The target is a zinc-finger binding domain protein of the IS66 transposase family, from an unclassified Pseudovibrio. Its site combines short strands, a helix face and neighboring loops, and the binder is a 125-residue nanobody.

Target sequence: MENRPVTLADLKELDAPVRAHCNNCQNADYVSTEGMPEDTIVIYIARKLRCSRCGSKDVTSRPCYQHMVPQHPQETSQR

Starting nanobody: QVQLQESGGGLVQAGGSLRLSCAASGGISSEYIMGWFRQAPGKEREFVAASRLSDGITYYADSVRGRFTISRDNAKNTVYLEMNSLKPEDTAVYYCAALEGPEGTIYYEDDYDFWGQGTQVTVSS

In silico complex, binder last:
């Protein structure tokens, strides 16, 4: 919304999940945010994460907007 | 329900060794990760070591790598933490924990499903 980091409150408005990626082995997974404070900053969630495939703590977390962005907005306006 | 019982804690001189044990009962399986956490007075609980029971892969906190060794005995549903070259900063309550079914996932390191009561380890100088 403004020039602040993305929070879970922001993702709730967009109905967007959090996705984590392991930089060591390229494993990726969605992570639950249930029960977390709504002012939680999404990119800092990774600090709490570990990859079970390789055991690494070198993980990033990001919003996943792919299903929130219309793939074909022109299709709905086309004849 | 899974229940975890730690043993082997105690008082030891710096440079010494201890072996902690954690026996699991109540339906633990090879699909679990079992591990150890510790909490020193006034500090947050921190991860120490874990082993995936299905294949024996091990994970260590950097602060203990090379000094501590985790191992497992699946026949007894037990994990062990061999602690060598102990330092006063290793003084803490050590908790056994178990996490169901996270193979191939990315998971919250501190969000294990089952926890033991803890065993005190005190390292004197």

Numbering is sequential along each chain, without an antibody scheme. All structures and outcomes here are computed predictions for the interface, and none is measured. Replacements are always in the nanobody, each variant being built on the current lead and compared with it.

The first variant is I57→M/Y107→N. I57 in CDR2 only grazes target R53, while Y107 in CDR3 pairs its backbone with target R50 and rests against R50 and S52. The predicted outcome for target engagement is a large loss. No reliable pose emerges. Asparagine offers much less packing surface than a ring, which may matter, though M57 could also contribute.

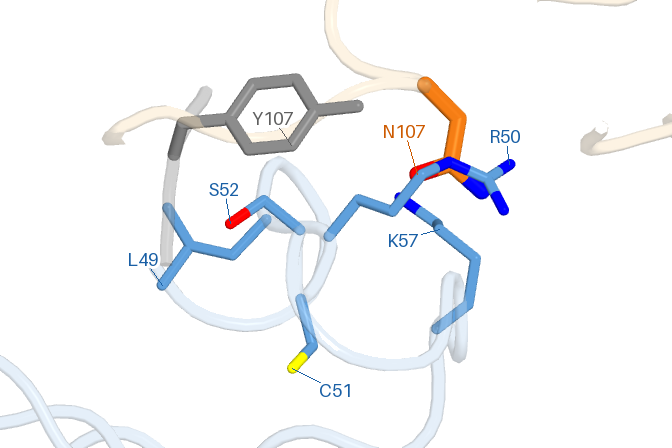
Y107→N near target R50 and S52, overlaid on the earlier pose, with the old side chain gray, the new one orange and target residues blue. In every panel, a dashed line is a polar contact in that particular model; the text counts only contacts that most of the models share.

Next comes I57→F/G104→N. Besides the marginal I57, this changes a CDR3 glycine whose backbone hydrogen bonds to target N27 and S52. In this model, the pair appears to leave the nanobody better at binding. F57 packs on target C54, N104 keeps the backbone bond to S52, and nanobody T105 gains a hydrogen bond to target D29. The ring's longer reach or a less flexible loop could be responsible. This becomes the current lead.

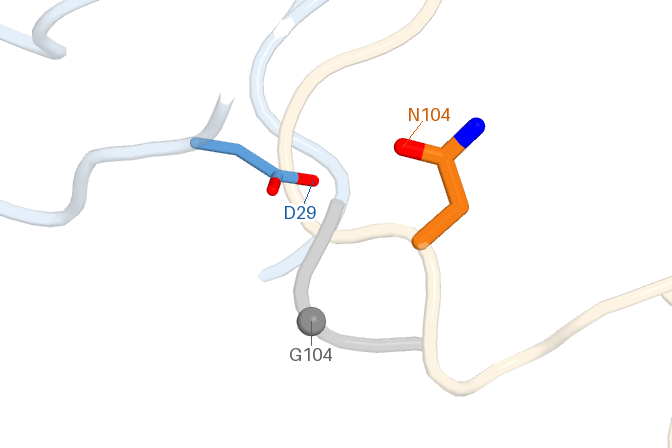
G104→N near target D29, with the old binder overlaid on the new pose.

Y59→H/I106→V changes a CDR2 tyrosine that lies against target R50 and G55 and bonds to the S52 backbone, along with a CDR3 isoleucine nestled among target A20, H21, A28, D29 and L49. Binding is expected to fall sharply relative to the lead. The complex cannot be placed with confidence. Valine may underfill that partly hydrophobic patch, but histidine's effect is not separable.

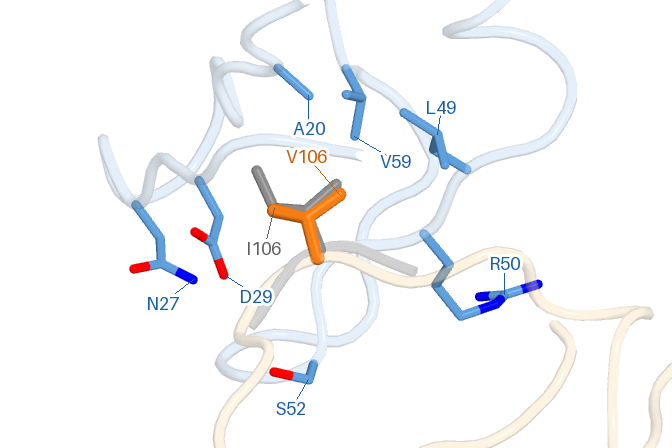
I106→V with target A20, D29, L49 and V59.

F57→N/Y107→F replaces the ring on target C54 and the tyrosine along target R50 and S52. The short version: likely much worse binding. There is no dependable pose to inspect. Phenylalanine lacks only the hydroxyl, so either that group matters or polar N57 is a poor substitute for the ring.

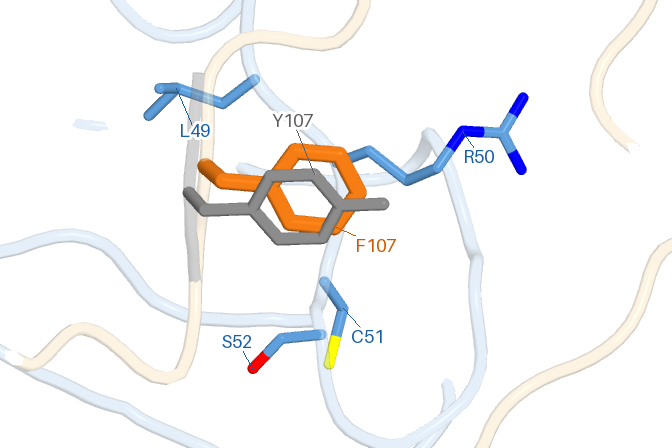
Y107→F beside target R50, C51 and S52.

In Y59→S/T105→L, the tyrosine on target R50 and G55 changes together with a CDR3 threonine that hydrogen bonds to target N27, D29 and S52. The computed outcome is a large loss of engagement. The binding mode is left uncertain. Leucine plausibly puts hydrophobic bulk in a polar spot, while serine gives up most of the packing surface at 59.

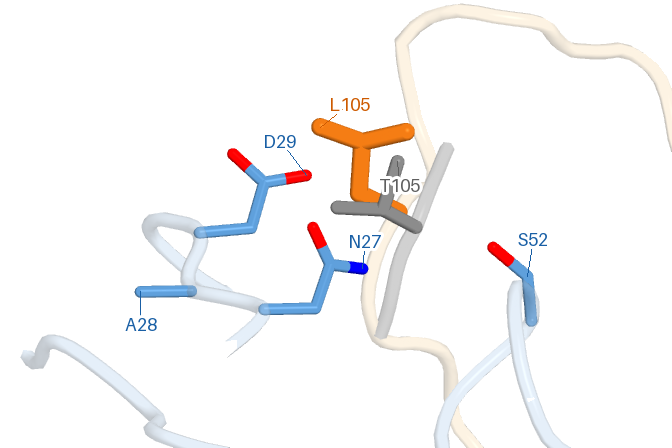
T105→L among target N27, D29 and S52.

Y59→L/L99→R alters the same tyrosine and a CDR3 leucine with no persistent target contact. The modelled nanobody appears better at binding. L59 still packs on target R50 and G55, without the bond to S52, and R99 makes no lasting contact. Nanobody E103 gains backbone bonds to target N27 and S52, and I106 reaches N27, while framework F47 leaves target R50. That suggests CDR3 settles differently, through either replacement. Both are carried forward in the new lead.

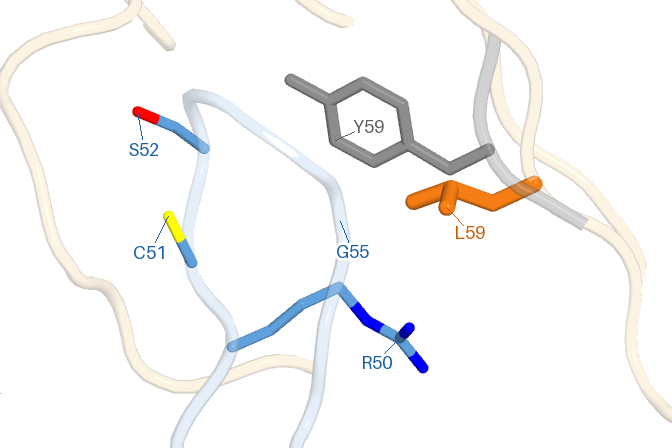
Y59→L beside target R50, S52 and G55.

G101→Q/Y107→L involves a CDR3 glycine that skims target S52 and the tyrosine covering target R50, C51 and S52. Binding is expected to drop far below the lead's. L107 keeps the backbone pairing with R50 but packs only on S52, and Q101 finds no steady partner. Nanobody P102 and E103 lose backbone bonds to the target, despite new contacts from F47 and T105. Backbone pairing alone seems insufficient at 107, although Q101 may also disturb the loop.

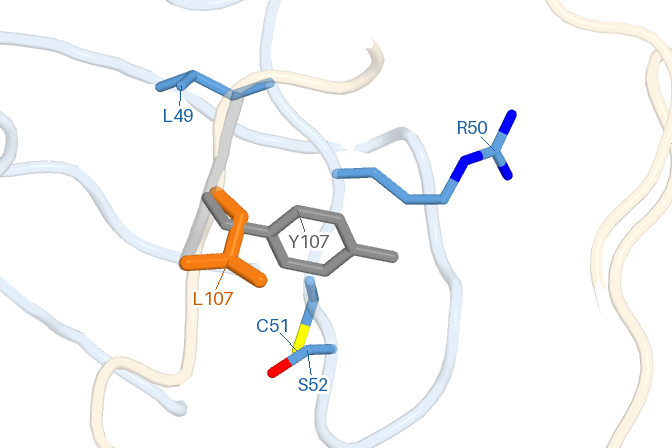
Y107→L alongside target R50, C51 and S52.

L59→Y/T105→G changes the leucine on target R50 and G55 and the threonine bonded to target N27 and S52. In brief, binding is likely worse. Y59 recovers its bond to the S52 backbone, and G105 keeps the backbone bonds but has no hydroxyl for S52. Nanobody E103 and I106 lose touch with target N27, while some packing is added on target R50 and C51. A looser CDR3 could outweigh those gains, or the tyrosine itself may fit less well.

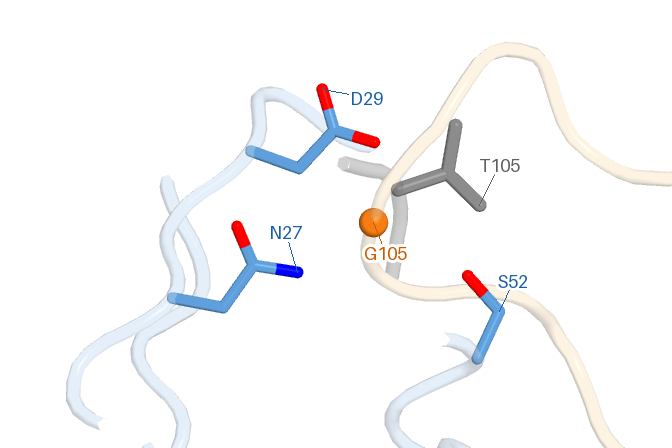
T105→G near target N27, D29 and S52.

F57→L/Y108→W replaces the ring on target C54 and G55 and a CDR3 tyrosine that sits among target V31, S32, I45, K48 and L49, bonding to the S32 backbone. The predicted result is a large loss. No convincing complex forms in the model. Tryptophan may be the wrong shape for this pocket and lacks the hydroxyl, though L57 could share the cost.

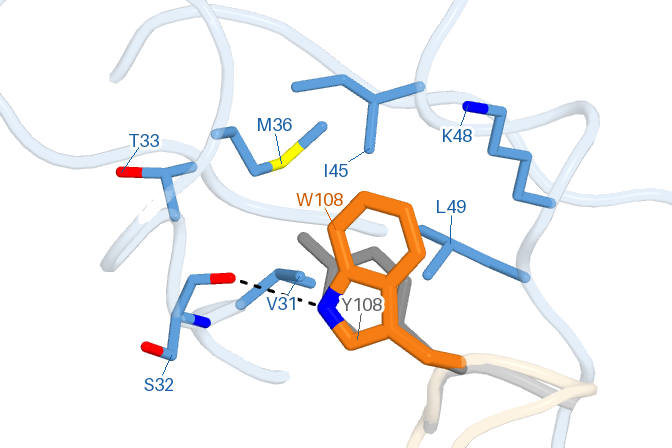
Y108→W among target V31, S32, I45, K48 and L49.

E103→I/Y108→R pairs that pocket tyrosine with a CDR3 glutamate whose backbone bonds to target N27, S52 and R53. In this model, the nanobody appears far worse at binding. Its position on the target is unresolved. Arginine would bring positive charge beside target K48 and hydrophobic side chains, and branched isoleucine might strain the loop.

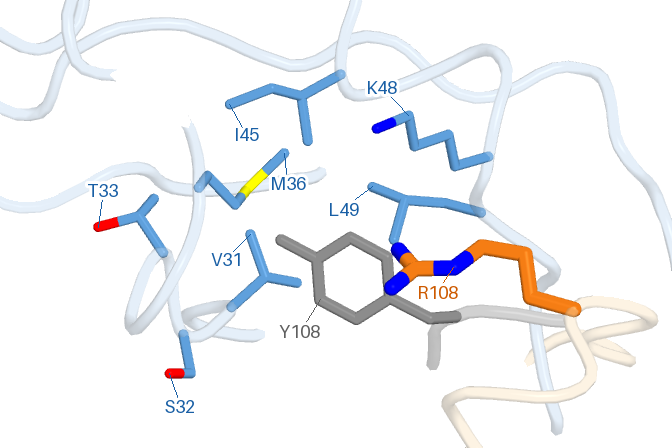
Y108→R near target V31, I45, K48 and L49, overlaid on the earlier pose.

N104→F/Y108→M changes the pocket tyrosine and an asparagine that now only brushes target N27, A28, D29, S52 and R53. A steep decrease in binding is expected. No trustworthy pose results. Methionine is hydrophobic but has neither ring nor hydroxyl, which fits a pocket that prefers tyrosine. A bulky F104 in polar surroundings is another possible cause.

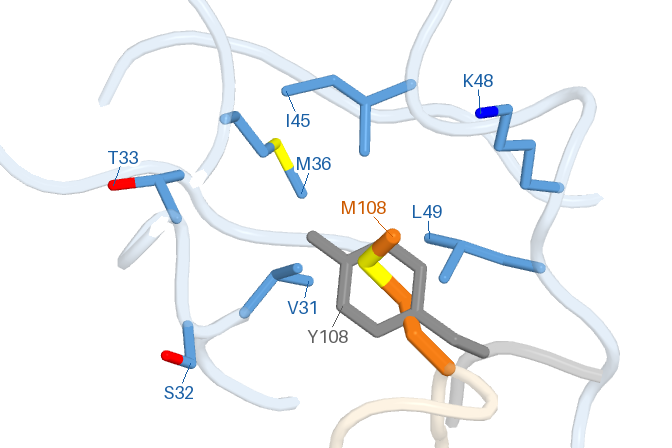
Y108→M with target V31, S32, I45 and L49.

F57→I/E103→K replaces the ring on target C54 and G55 and the glutamate bonded through its backbone to target N27, S52 and R53. The upshot is likely much worse binding. I57 still touches C54, and K103 keeps the bonds to S52 and R53 but not N27. These small changes hardly explain the size of the drop. Repulsion between lysine and target R53 is one possibility.

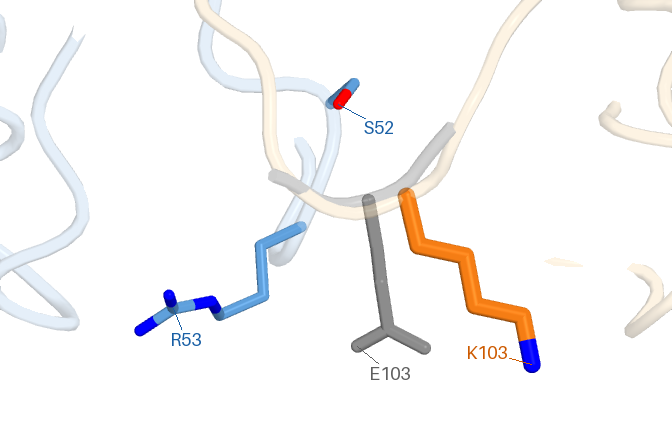
E103→K beside target S52 and R53.

G101→S/E103→Q changes the same glutamate and the glycine at the edge of target S52. The predicted outcome for engagement is an improvement. S101 has no steady contact, and Q103 merely grazes S52. Nanobody P102 trades its backbone bond to target S52 for packing, and N104 gains a backbone bond there. In CDR2, R52 loses its bond to target S52 and F57 leaves target C54. The contacts do not explain the gain, which might reflect a better loop shape. This variant takes over as lead.

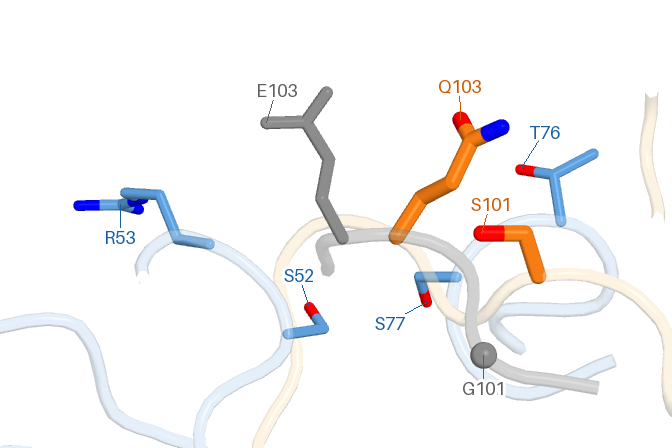
E103→Q and G101→S with target S52, R53, T76 and S77.

L59→Y/Q103→E restores the starting residues where leucine packs on target R50 and G55 and glutamine lightly touches target S52. The modelled nanobody appears worse at binding. Both restored residues make much the same contacts, and nanobody R52 and F57 even regain target S52 and C54, respectively. The contacts give no clear reason, but both returns to Y59 accompany a predicted loss, hinting that leucine suits this spot better.

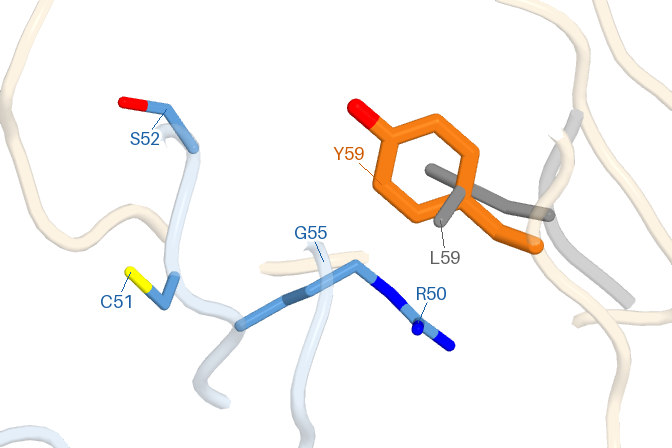
L59→Y next to target R50, S52 and G55.

N104→H/D113→W alters the asparagine whose backbone bonds to target S52 and a CDR3 aspartate with no stable target contact. Binding is expected to decrease greatly against the lead. The model settles on no credible pose. A ring may be awkward at 104, as with phenylalanine earlier, or W113 may upset the base of the loop.

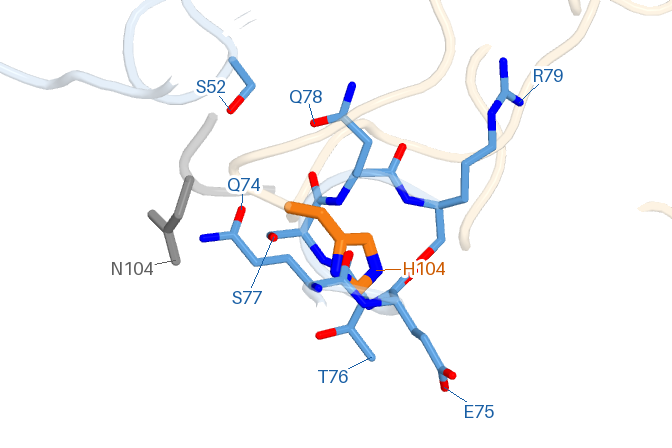
N104→H near target S52 and Q74 to R79, overlaid on the earlier pose.

T105→N/I106→Y replaces the threonine bonded to target N27, D29 and S52 and the isoleucine now packed against target A20, C22, A28, L49 and V59. In short, binding is likely far worse. The pose is too uncertain to read. Tyrosine could overfill the patch, and asparagine, though polar, may not reproduce threonine's bonding geometry.

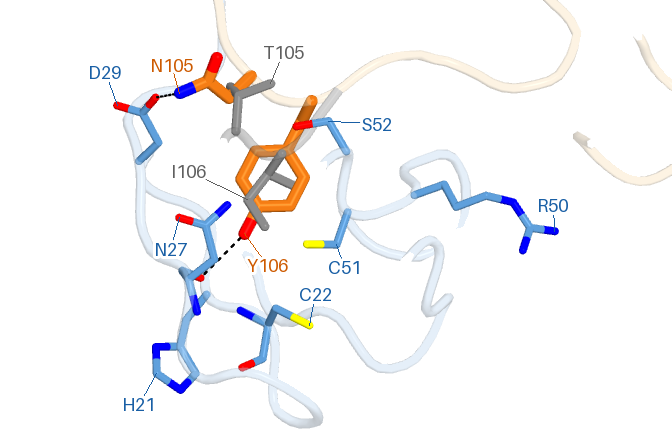
I106→Y and T105→N near target C22, N27, D29 and S52.

P102→F/I106→N changes that isoleucine and the CDR3 proline resting on target S52. The computed outcome is a large loss of engagement. No well-defined complex is predicted. Burying an amide in a hydrophobic patch is probably costly, and removing proline may also loosen the loop.

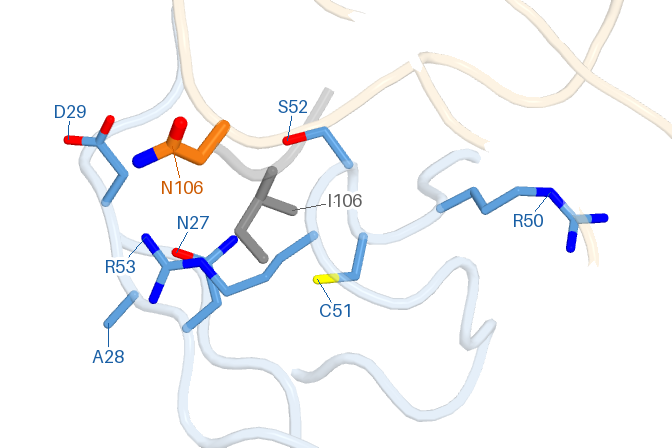
I106→N near target N27, A28, D29 and C51.

The best design overall is the lead produced by G101→S/E103→Q. It carries I57→F/Y59→L/L99→R/G101→S/E103→Q/G104→N and is predicted to bind far better than the start, with a confidently modelled interface.

Final nanobody: QVQLQESGGGLVQAGGSLRLSCAASGGISSEYIMGWFRQAPGKEREFVAASRLSDGFTLYADSVRGRFTISRDNAKNTVYLEMNSLKPEDTAVYYCAARESPQNTIYYEDDYDFWGQGTQVTVSS

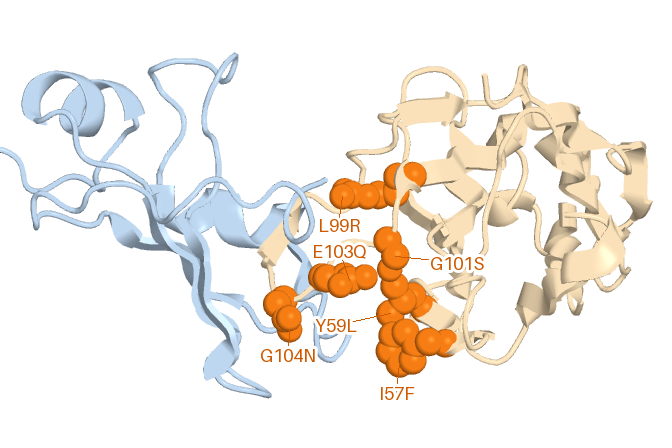
The final complex, with the target pale blue, the binder pale orange and side chains that differ from the start as orange spheres.

For this target, the predictions favor keeping nanobody positions 105 to 109 intact, although paired replacements make each individual preference an inference. Position 105 suits a small hydroxyl side chain amid target N27, D29 and S52. Position 106 suits isoleucine against target A20, C22, A28, L49 and V59. Tyrosine is favored at 107, along target R50 to S52, and at 108, where it packs on target V31, I45, K48 and L49 and bonds to the S32 backbone. E109, never varied, pairs its backbone with target K48 and forms salt bridges with target R50 and K57, so an acidic residue looks appropriate.

The predicted gains come from around that core: leucine at 59 against target R50 and G55, and modest neutral polar residues at 101, 103 and 104, with P102 retained on target S52. F57 and R99 arrive in improved variants but have no steady contact in the final model. The predictions argue against resizing or adding polarity at 106, replacing either core tyrosine, or placing lysine at 103 or a ring at 104. They also caution against choosing a design just because it adds contacts.